Student: This site mixes small side chains and exposed backbone with greasy patches and scattered charges. How can a binder cover such a surface while satisfying its polar groups? The target is a ketosteroid isomerase homolog from Parapedobacter, and the design is a 64-residue minibinder.

Target: MKTFYSLITLVGLVACNPQGQEGASTIERTVEAFRQALVDADTAALERLTAASLSYGHSSGIVESKEEFIRTLATGASNFLSIRLSDQQITTSGDVAIVRHQLEAETADAGKDPATIRLQVMTVWQRADGQWKLLARQAVR

Starting binder: MIKWDKLSEEERRLIESKAEELLRKGVIKKIVMAKGYLILPAYDDGIAYYIDPKGKLHELRVGY

The predicted pose of the binder on its target:
Amino acid sequence: MKTFYSLITLVGLVACNPQGQEGASTIERTVEAFRQALVDADTAALERLTAASLSYGHSSGIVESKEEFIRTLATGASNFLSIRLSDQQITTSGDVAIVRHQLEAETADAGKDPATIRLQVMTVWQRADGQWKLLARQAVR
Amino acid sequence: MIKWDKLSEEERRLIESKAEELLRKGVIKKIVMAKGYLILPAYDDGIAYYIDPKGKLHELRVGY
């Protein structure tokens, strides 16, 4: 019965590209992977998706390094329950992409009640070896 | 960072002792467990702390 595996192989060729966070991926899929990694506090994904020189700006004006950013999420000191992105605009120039969107999130930071936040976000991404990595992020209210 | 259940008894006692001192001194407002880490929210809502196994205090900048 060759039916199921033949169909999966065809779908698998398409699906292999969605698993390509280590290989070539679109900026759109990369932004979605980052959104999911934030919600999951997936430190391995956050490490792969961010540059060593990451500059991560909060709406307060605080700027975190890569290590600080990952630690704050990994511990749950900052914690996203959900994130919805809307009004996304992408400008690509060679191996640089600028992505802007509105972010609405539910949060439950360590020791705090759930809350809702709404931000305007700009992210700057650089592609190397088929992978987009976050260089900079700034949020404003 | 090392999760609470992976720390030695000695490391846990050190961290607890320092966290209780910070609570007594009013540096932190509570001690909570989040994602397997002992987290120490301050009175400033943008600040929490983590104490590493050697007893060093690390500031966490809460925010978005």

Tutor: Every structure and binding outcome here is predicted by computation, and none is measured. The binder's strands lie against the target's helix around Arg71 and Thr75 and its loop around Ala110, while the binder's tail reaches the target's Phe80. Changes are always in the binder, and each candidate is compared with the parent sequence, the best so far.

Student: Does Y64Q give the target a stronger predicted partner?

Tutor: No, a weaker one. The binder's terminal Tyr64 packs against the target's Phe80, Thr107 and Ile117 and hydrogen bonds to Thr107 and Asp109. Glutamine gains backbone bonds to the target's His58 and Ser59 but loses Thr107. It may fill this partly hydrophobic patch less well, and tyrosine stays.

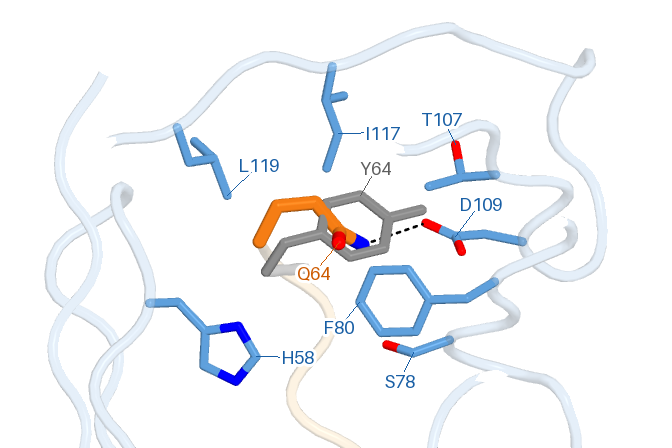
Y64Q near the target's Phe80, Thr107 and Ile117, with the old side chain gray, the new one orange and target residues blue. The close-ups each come from a single predicted structure, whose polar contacts are dashed; a bond that most other predictions lack is treated as absent in the text.

Student: Is predicted binding impaired by P53E?

Tutor: Not at all; it's enhanced. Neither proline nor glutamate makes steady contact with the target from this binder loop, so the contacts don't explain the gain. P53E enters the parent sequence.

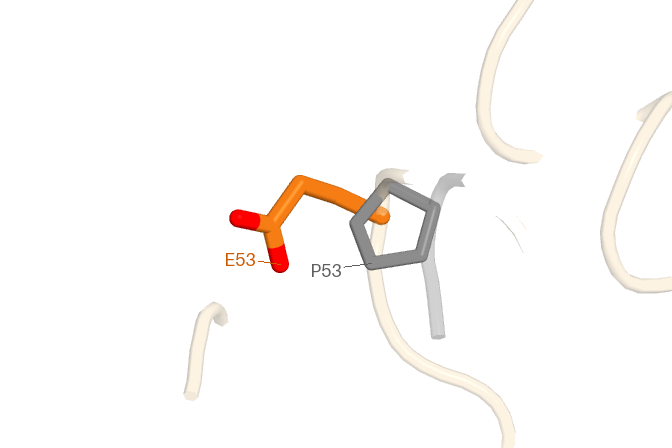
P53E, with no target residue close enough to draw.

Student: Is complex formation favoured or disfavoured by P41L, D45E, H58Q and G63N?

Tutor: Strongly disfavoured in the model, so the set is dropped. Leu41 packs on the target's Gly111, and Glu45 adds a salt bridge to its Lys112. However, Gln58 loses histidine's hydrogen bond to the target's Arg71, and Asn63 trades a backbone bond to the target's Ser78 for one to its His58. Either loss might matter.

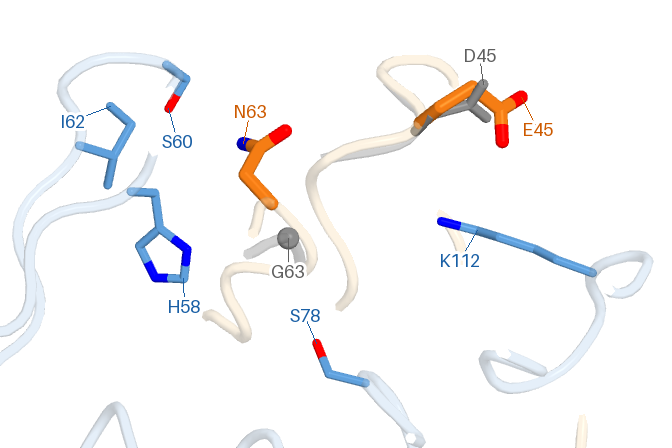
G63N and D45E with the target's His58, Ser78 and Lys112.

Student: Do V27I, I39V and G46R make a stronger predicted partner?

Tutor: Yes, a stronger one, and all are carried forward. On the binder's second strand, Val39 keeps the target's Thr75 and Ala110 and adds Ala77, small residues that plausibly suit a compact neighbour. In the binder's loops, Arg46 newly packs on the target's Ile62, while Ile27 makes no steady contact. The binder's Arg61 also gains a salt bridge to the target's Glu68. No single change can claim the credit.

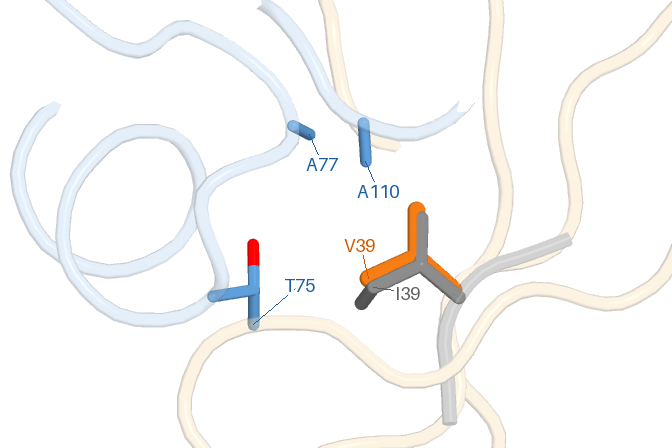
I39V beside the target's Thr75, Ala77 and Ala110.

Student: Do L60E, V62M and Y64S impair modelled binding?

Tutor: Yes, they impair it, and the parent sequence stands. Glu60 hydrogen bonds to the target's Thr75, and Met62 extends to its Ala110 and Lys112. But little Ser64 gives up the target's Thr107, Asp109 and Ile117. That loss, or placing a charge where leucine packed, may outweigh the additions.

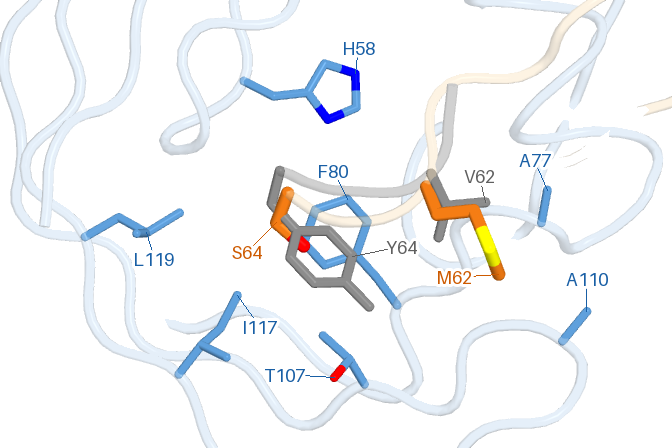
Y64S and V62M near the target's Ala77, Phe80, Ala110 and Ile117.

Student: Do the predictions favour or disfavour the complex with I2T, E16L, P41V and H58F?

Tutor: They favour it, and this becomes the parent sequence. On the binder's fourth strand, Phe58 packs on the target's Arg71 without histidine's hydrogen bond, so that bond seems dispensable. An aromatic face can suit arginine's flat, charged end. Val41 only grazes the target's Ala110 and Gly111, and Thr2 and Leu16 have no steady contacts, but any of them could contribute.

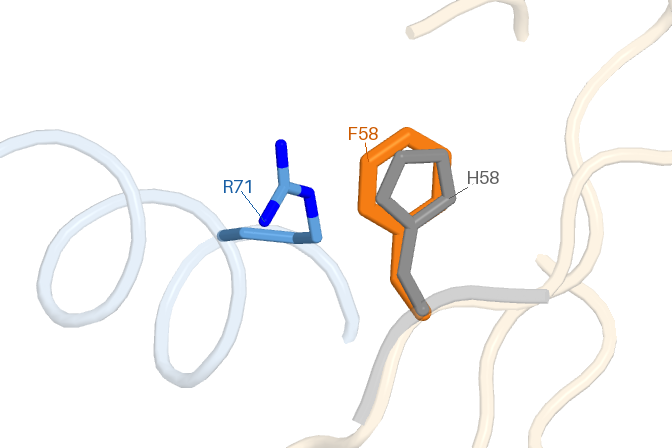
H58F beside the target's Arg71.

Student: Would K35Q, A48G, G63V and Y64R be expected to give a stronger partner?

Tutor: No, a far weaker one, which is discarded. The binder sits differently, with none of these positions in steady contact. Lys35's hydrogen bond to the target's Asn79 disappears, along with Gly63's backbone bond to Ser78 and Tyr64's packing. With the whole pose altered, the cause can't be singled out.

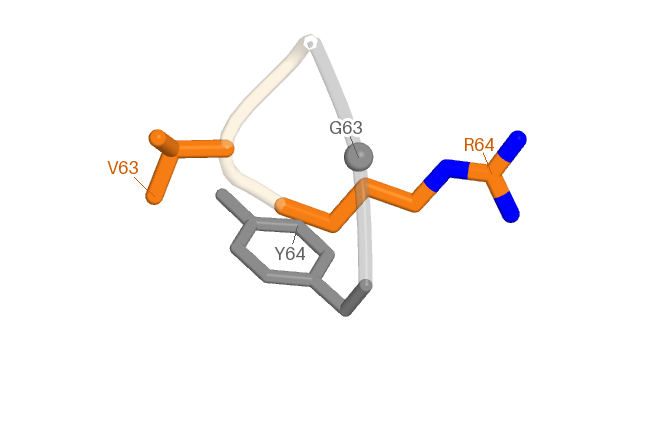
Y64R and G63V, with the old binder laid onto the new pose and no target residue close enough to draw.

Student: Is predicted binding impaired by V32H, F58S, R61E and Y64Q?

Tutor: Yes, severely, and none is kept. The model finds no reliable placement, so new contacts can't be read. In the parent sequence, Val32 rests on the target's Ala110 and Gly111, Phe58 on its Arg71, and Arg61 on its Ile62 and Glu64. Removing packing and bringing a negative charge toward that glutamate could both hurt.

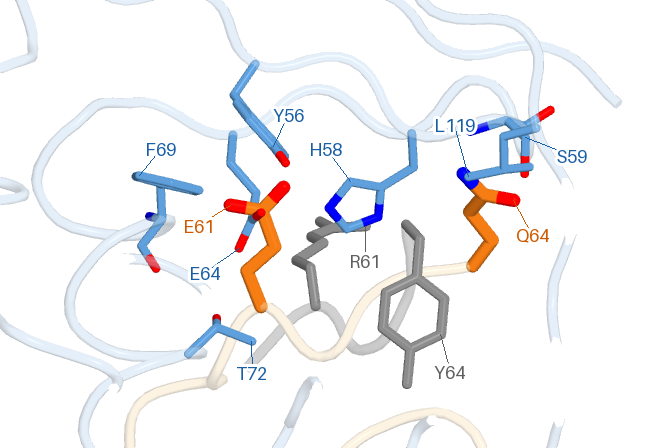
Y64Q and R61E laid onto the earlier pose, near the target's His58, Ser59 and Glu64.

Student: Is modelled complex formation favoured or disfavoured by K30L, Y37R and Y64R?

Tutor: Heavily disfavoured, so the parent sequence stays. Arg64 looks well connected, with a salt bridge to the target's Asp109 and packing on its Phe80 and Ile117. Yet Leu30 cannot make lysine's hydrogen bond to the target's Gly111 backbone, and Arg37 replaces a ring lying on the target's Ala74 and Thr75, though it bonds to Ala74's backbone. A well-connected tail doesn't guarantee a better candidate.

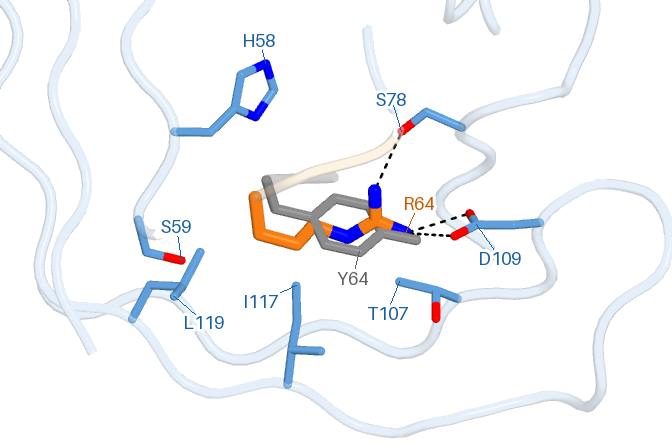
Y64R among the target's Ser78, Asp109, Ile117 and Leu119.

Student: Do M1V, K35R, F58R and G63P yield a stronger predicted partner?

Tutor: No, a much weaker one, and they are dropped. Val1 still packs on the target's Arg71, and Arg35 still bonds to its Asn79 while losing Ala41 and Thr75. Arg58 loses contact with the target's Arg71, perhaps through charge repulsion. Pro63 shifts its backbone bond from the target's Ser78 to its His58.

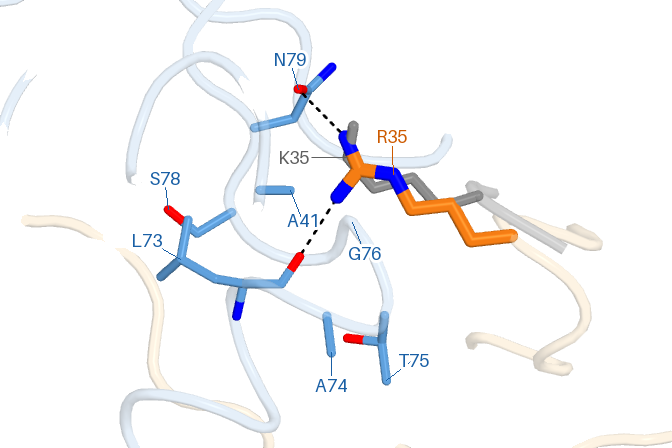
K35R near the target's Leu73, Gly76 and Asn79.

Student: Do V32T, D45N and Y64T impair binding in the model?

Tutor: Yes, greatly, so none is retained. Asn45 preserves the backbone bond to the target's Lys112, but Thr32 loses its Gly111. Thr64 turns to the target's Ser59 and Leu119, leaving Phe80, Thr107, Asp109 and Ile117. Uncovering that patch is one plausible cost.

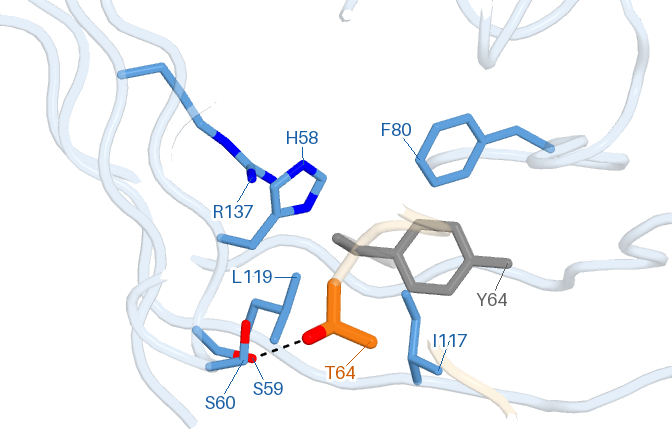
Y64T near the target's Ser59, Phe80 and Leu119.

Student: Is the complex favoured or disfavoured by I27L?

Tutor: Neither; predicted formation is essentially unaffected. These similar side chains occupy a binder loop with no steady target contact. The parent sequence keeps isoleucine.

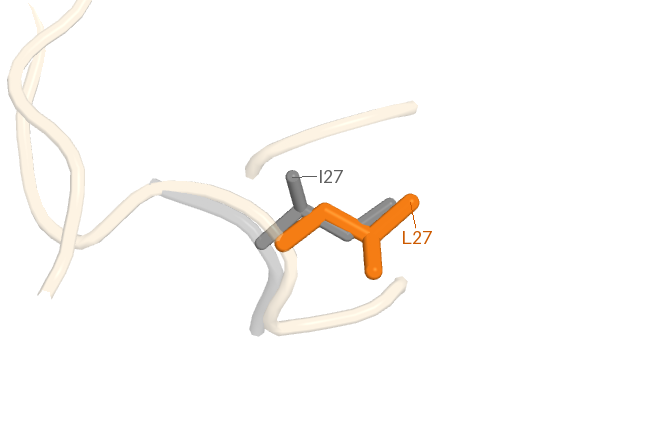
I27L, with no target residue near enough to show.

Student: Does L60R give the target a stronger partner in the model?

Tutor: No, a far weaker one, with no trustworthy pose. The binder's Leu60, on its fourth strand, packs against the target's Arg71 and Ala77. A long, positive side chain probably fits that spot poorly, especially beside another arginine. This time the effect belongs to a single change, and leucine stays.

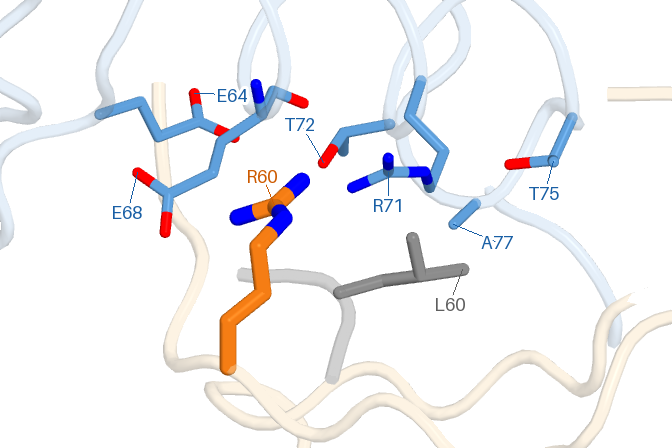
L60R laid onto the earlier pose, near the target's Arg71, Thr72, Thr75 and Ala77.

Student: Is computed binding impaired by V41L, F58T, V62I and Y64W?

Tutor: Yes, impaired, and the set is dropped. Trp64 keeps tyrosine's partners, Ile62 keeps valine's, Thr58 still touches the target's Arg71, and Leu41 packs on its Ala110. The binder's Lys30 does lose the target's Gly111, but otherwise the contacts explain little.

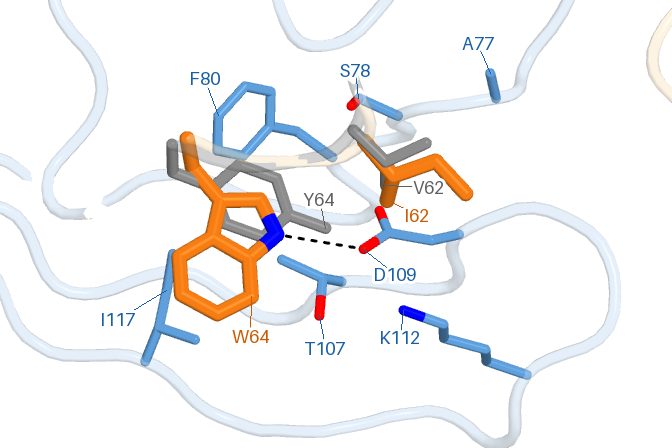
Y64W and V62I near the target's Ala77, Phe80, Asp109 and Ile117.

Student: Do T2I, L16E, V39I and F58H favour or disfavour the predicted complex?

Tutor: They disfavour it, so the parent sequence stands. All restore starting residues. Ile39 and His58 keep the same target partners as valine and phenylalanine, and the other positions have no steady contacts. This supports the earlier changes as a group without showing which matters.

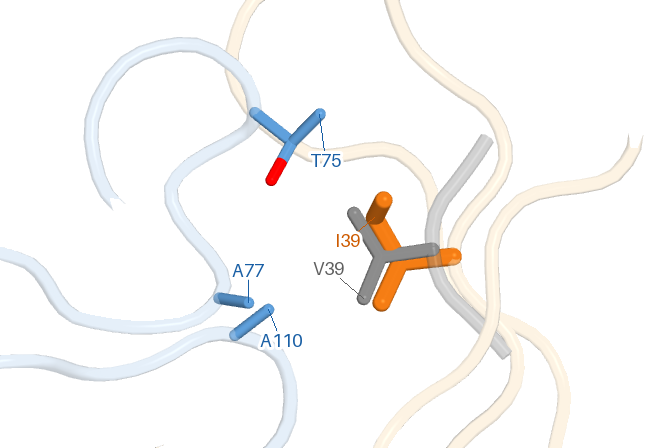
V39I against the target's Thr75, Ala77 and Ala110.

Student: Is K30R expected to make a stronger partner?

Tutor: No, an equivalent one, and lysine stays. Arginine loses some packing but preserves the hydrogen bond from the binder's first strand to the target's Gly111 backbone. Either long donor seems adequate.

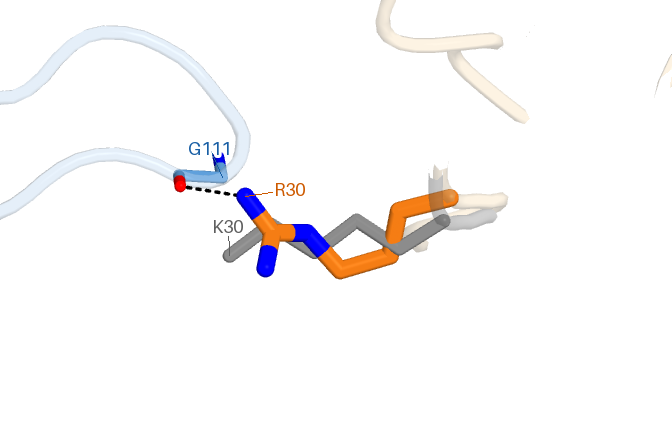
K30R beside the target's Gly111.

Student: Is predicted binding impaired by K35R, L60S, R61Q and Y64F?

Tutor: Yes, badly, and all are discarded. Ser60 bonds to the target's Thr72 but abandons its Arg71 and Ala77. Phe64 lacks the hydroxyl for bonding to the target's Asp109 and also leaves Phe80 and Thr107. Arg35 loses the target's Ala41, and Gln61's added polar contacts apparently don't compensate.

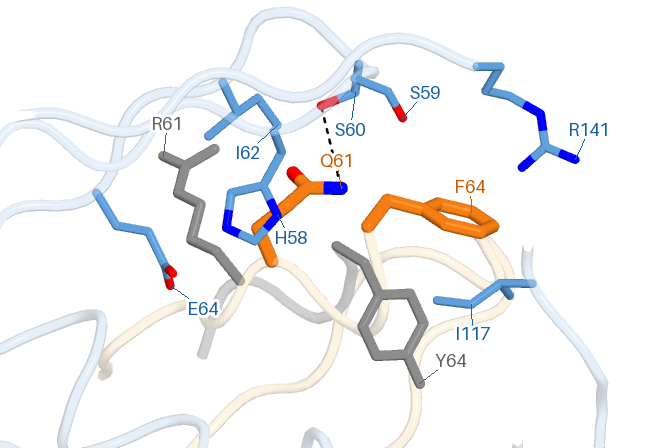
Y64F and R61Q near the target's Ser59, Ile62, Glu64 and Ile117.

Student: Is modelled complex formation favoured or disfavoured by V41P, R46D and Y50E?

Tutor: Disfavoured, so they are not kept. On the binder's third strand, Glu50 gains a salt bridge to the target's Arg71 and still touches its Thr75. Asp46 still meets the target's Ile62, and Pro41 brushes its Ala110. The binder's Tyr37 loses the target's Ala74, but the contacts offer no clear explanation.

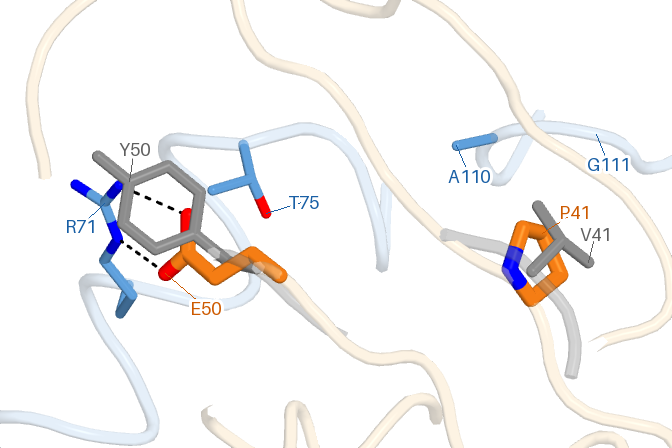
Y50E and V41P with the target's Arg71, Thr75, Ala110 and Gly111.

Student: Do K35H, R61Y and Y64N make a stronger predicted partner?

Tutor: No, an equivalent one, so the parent sequence remains. Asn64 keeps the target's Phe80 and Ile117 but loses Thr107 and Asp109. His35 adds hydrogen bonds to the target's Ala74 and Gly76 backbone, and Tyr61 extends its packing to Glu68. These gains may offset the loss; in this combination, at least, Tyr64 is replaceable.

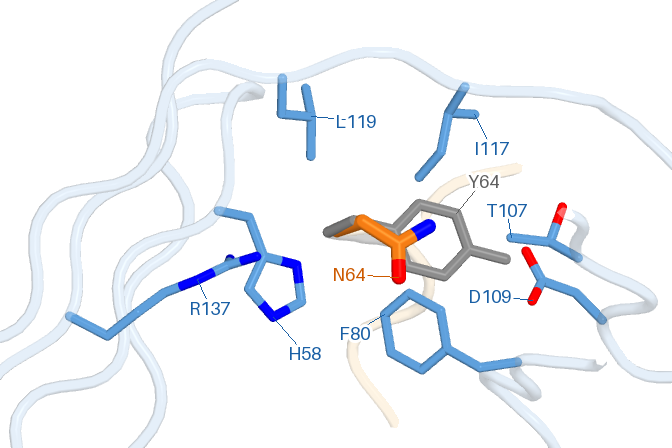
Y64N near the target's Phe80, Ile117 and Arg137.

Student: Which candidate is best overall?

Tutor: The one carrying I2T, E16L, V27I, I39V, P41V, G46R, P53E and H58F. It is predicted to bind far better than the starting design, with a confidently modelled interface.

Final binder: MTKWDKLSEEERRLILSKAEELLRKGIIKKIVMAKGYLVLVAYDDRIAYYIDEKGKLFELRVGY

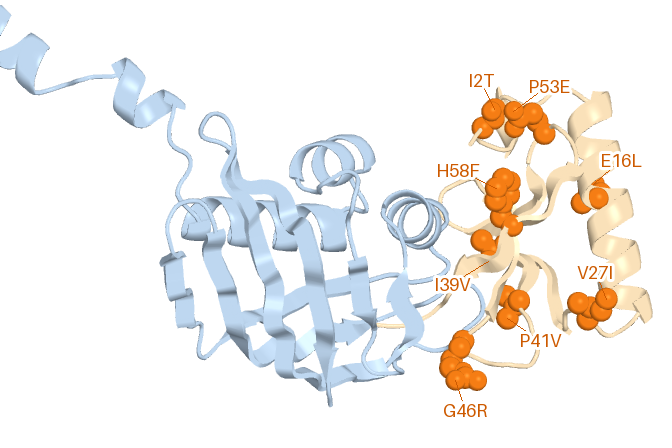
The final complex, with the target pale blue, the binder pale orange and side chains that differ from the start as orange spheres.

Student: What does this target want from a binder?

Tutor: The predictions favour hydrophobic and aromatic cover over the target's Arg71 to Ala77 stretch, supplied by the binder's Leu60, Phe58, Tyr37 and Tyr50. Compact Val32, Val39 and Val62 lie along the target's loop around Ala110, with lysine or arginine at binder position 30 bonding to its backbone. The binder's Lys35 reaches the target's Asn79, and its Arg46 and Arg61 cover the target's Ile62. At the tail, the predictions favour Gly63 followed by Tyr64, which combines packing on the target's Phe80 and Ile117 with a bond to Asp109.

The evidence is most direct for keeping leucine over arginine at position 60 and tyrosine over glutamine at 64, since most other preferences come from grouped changes. The predictions argue against placing positive charge beside the target's Arg71, and against giving up snug packing merely to add hydrogen bonds or salt bridges.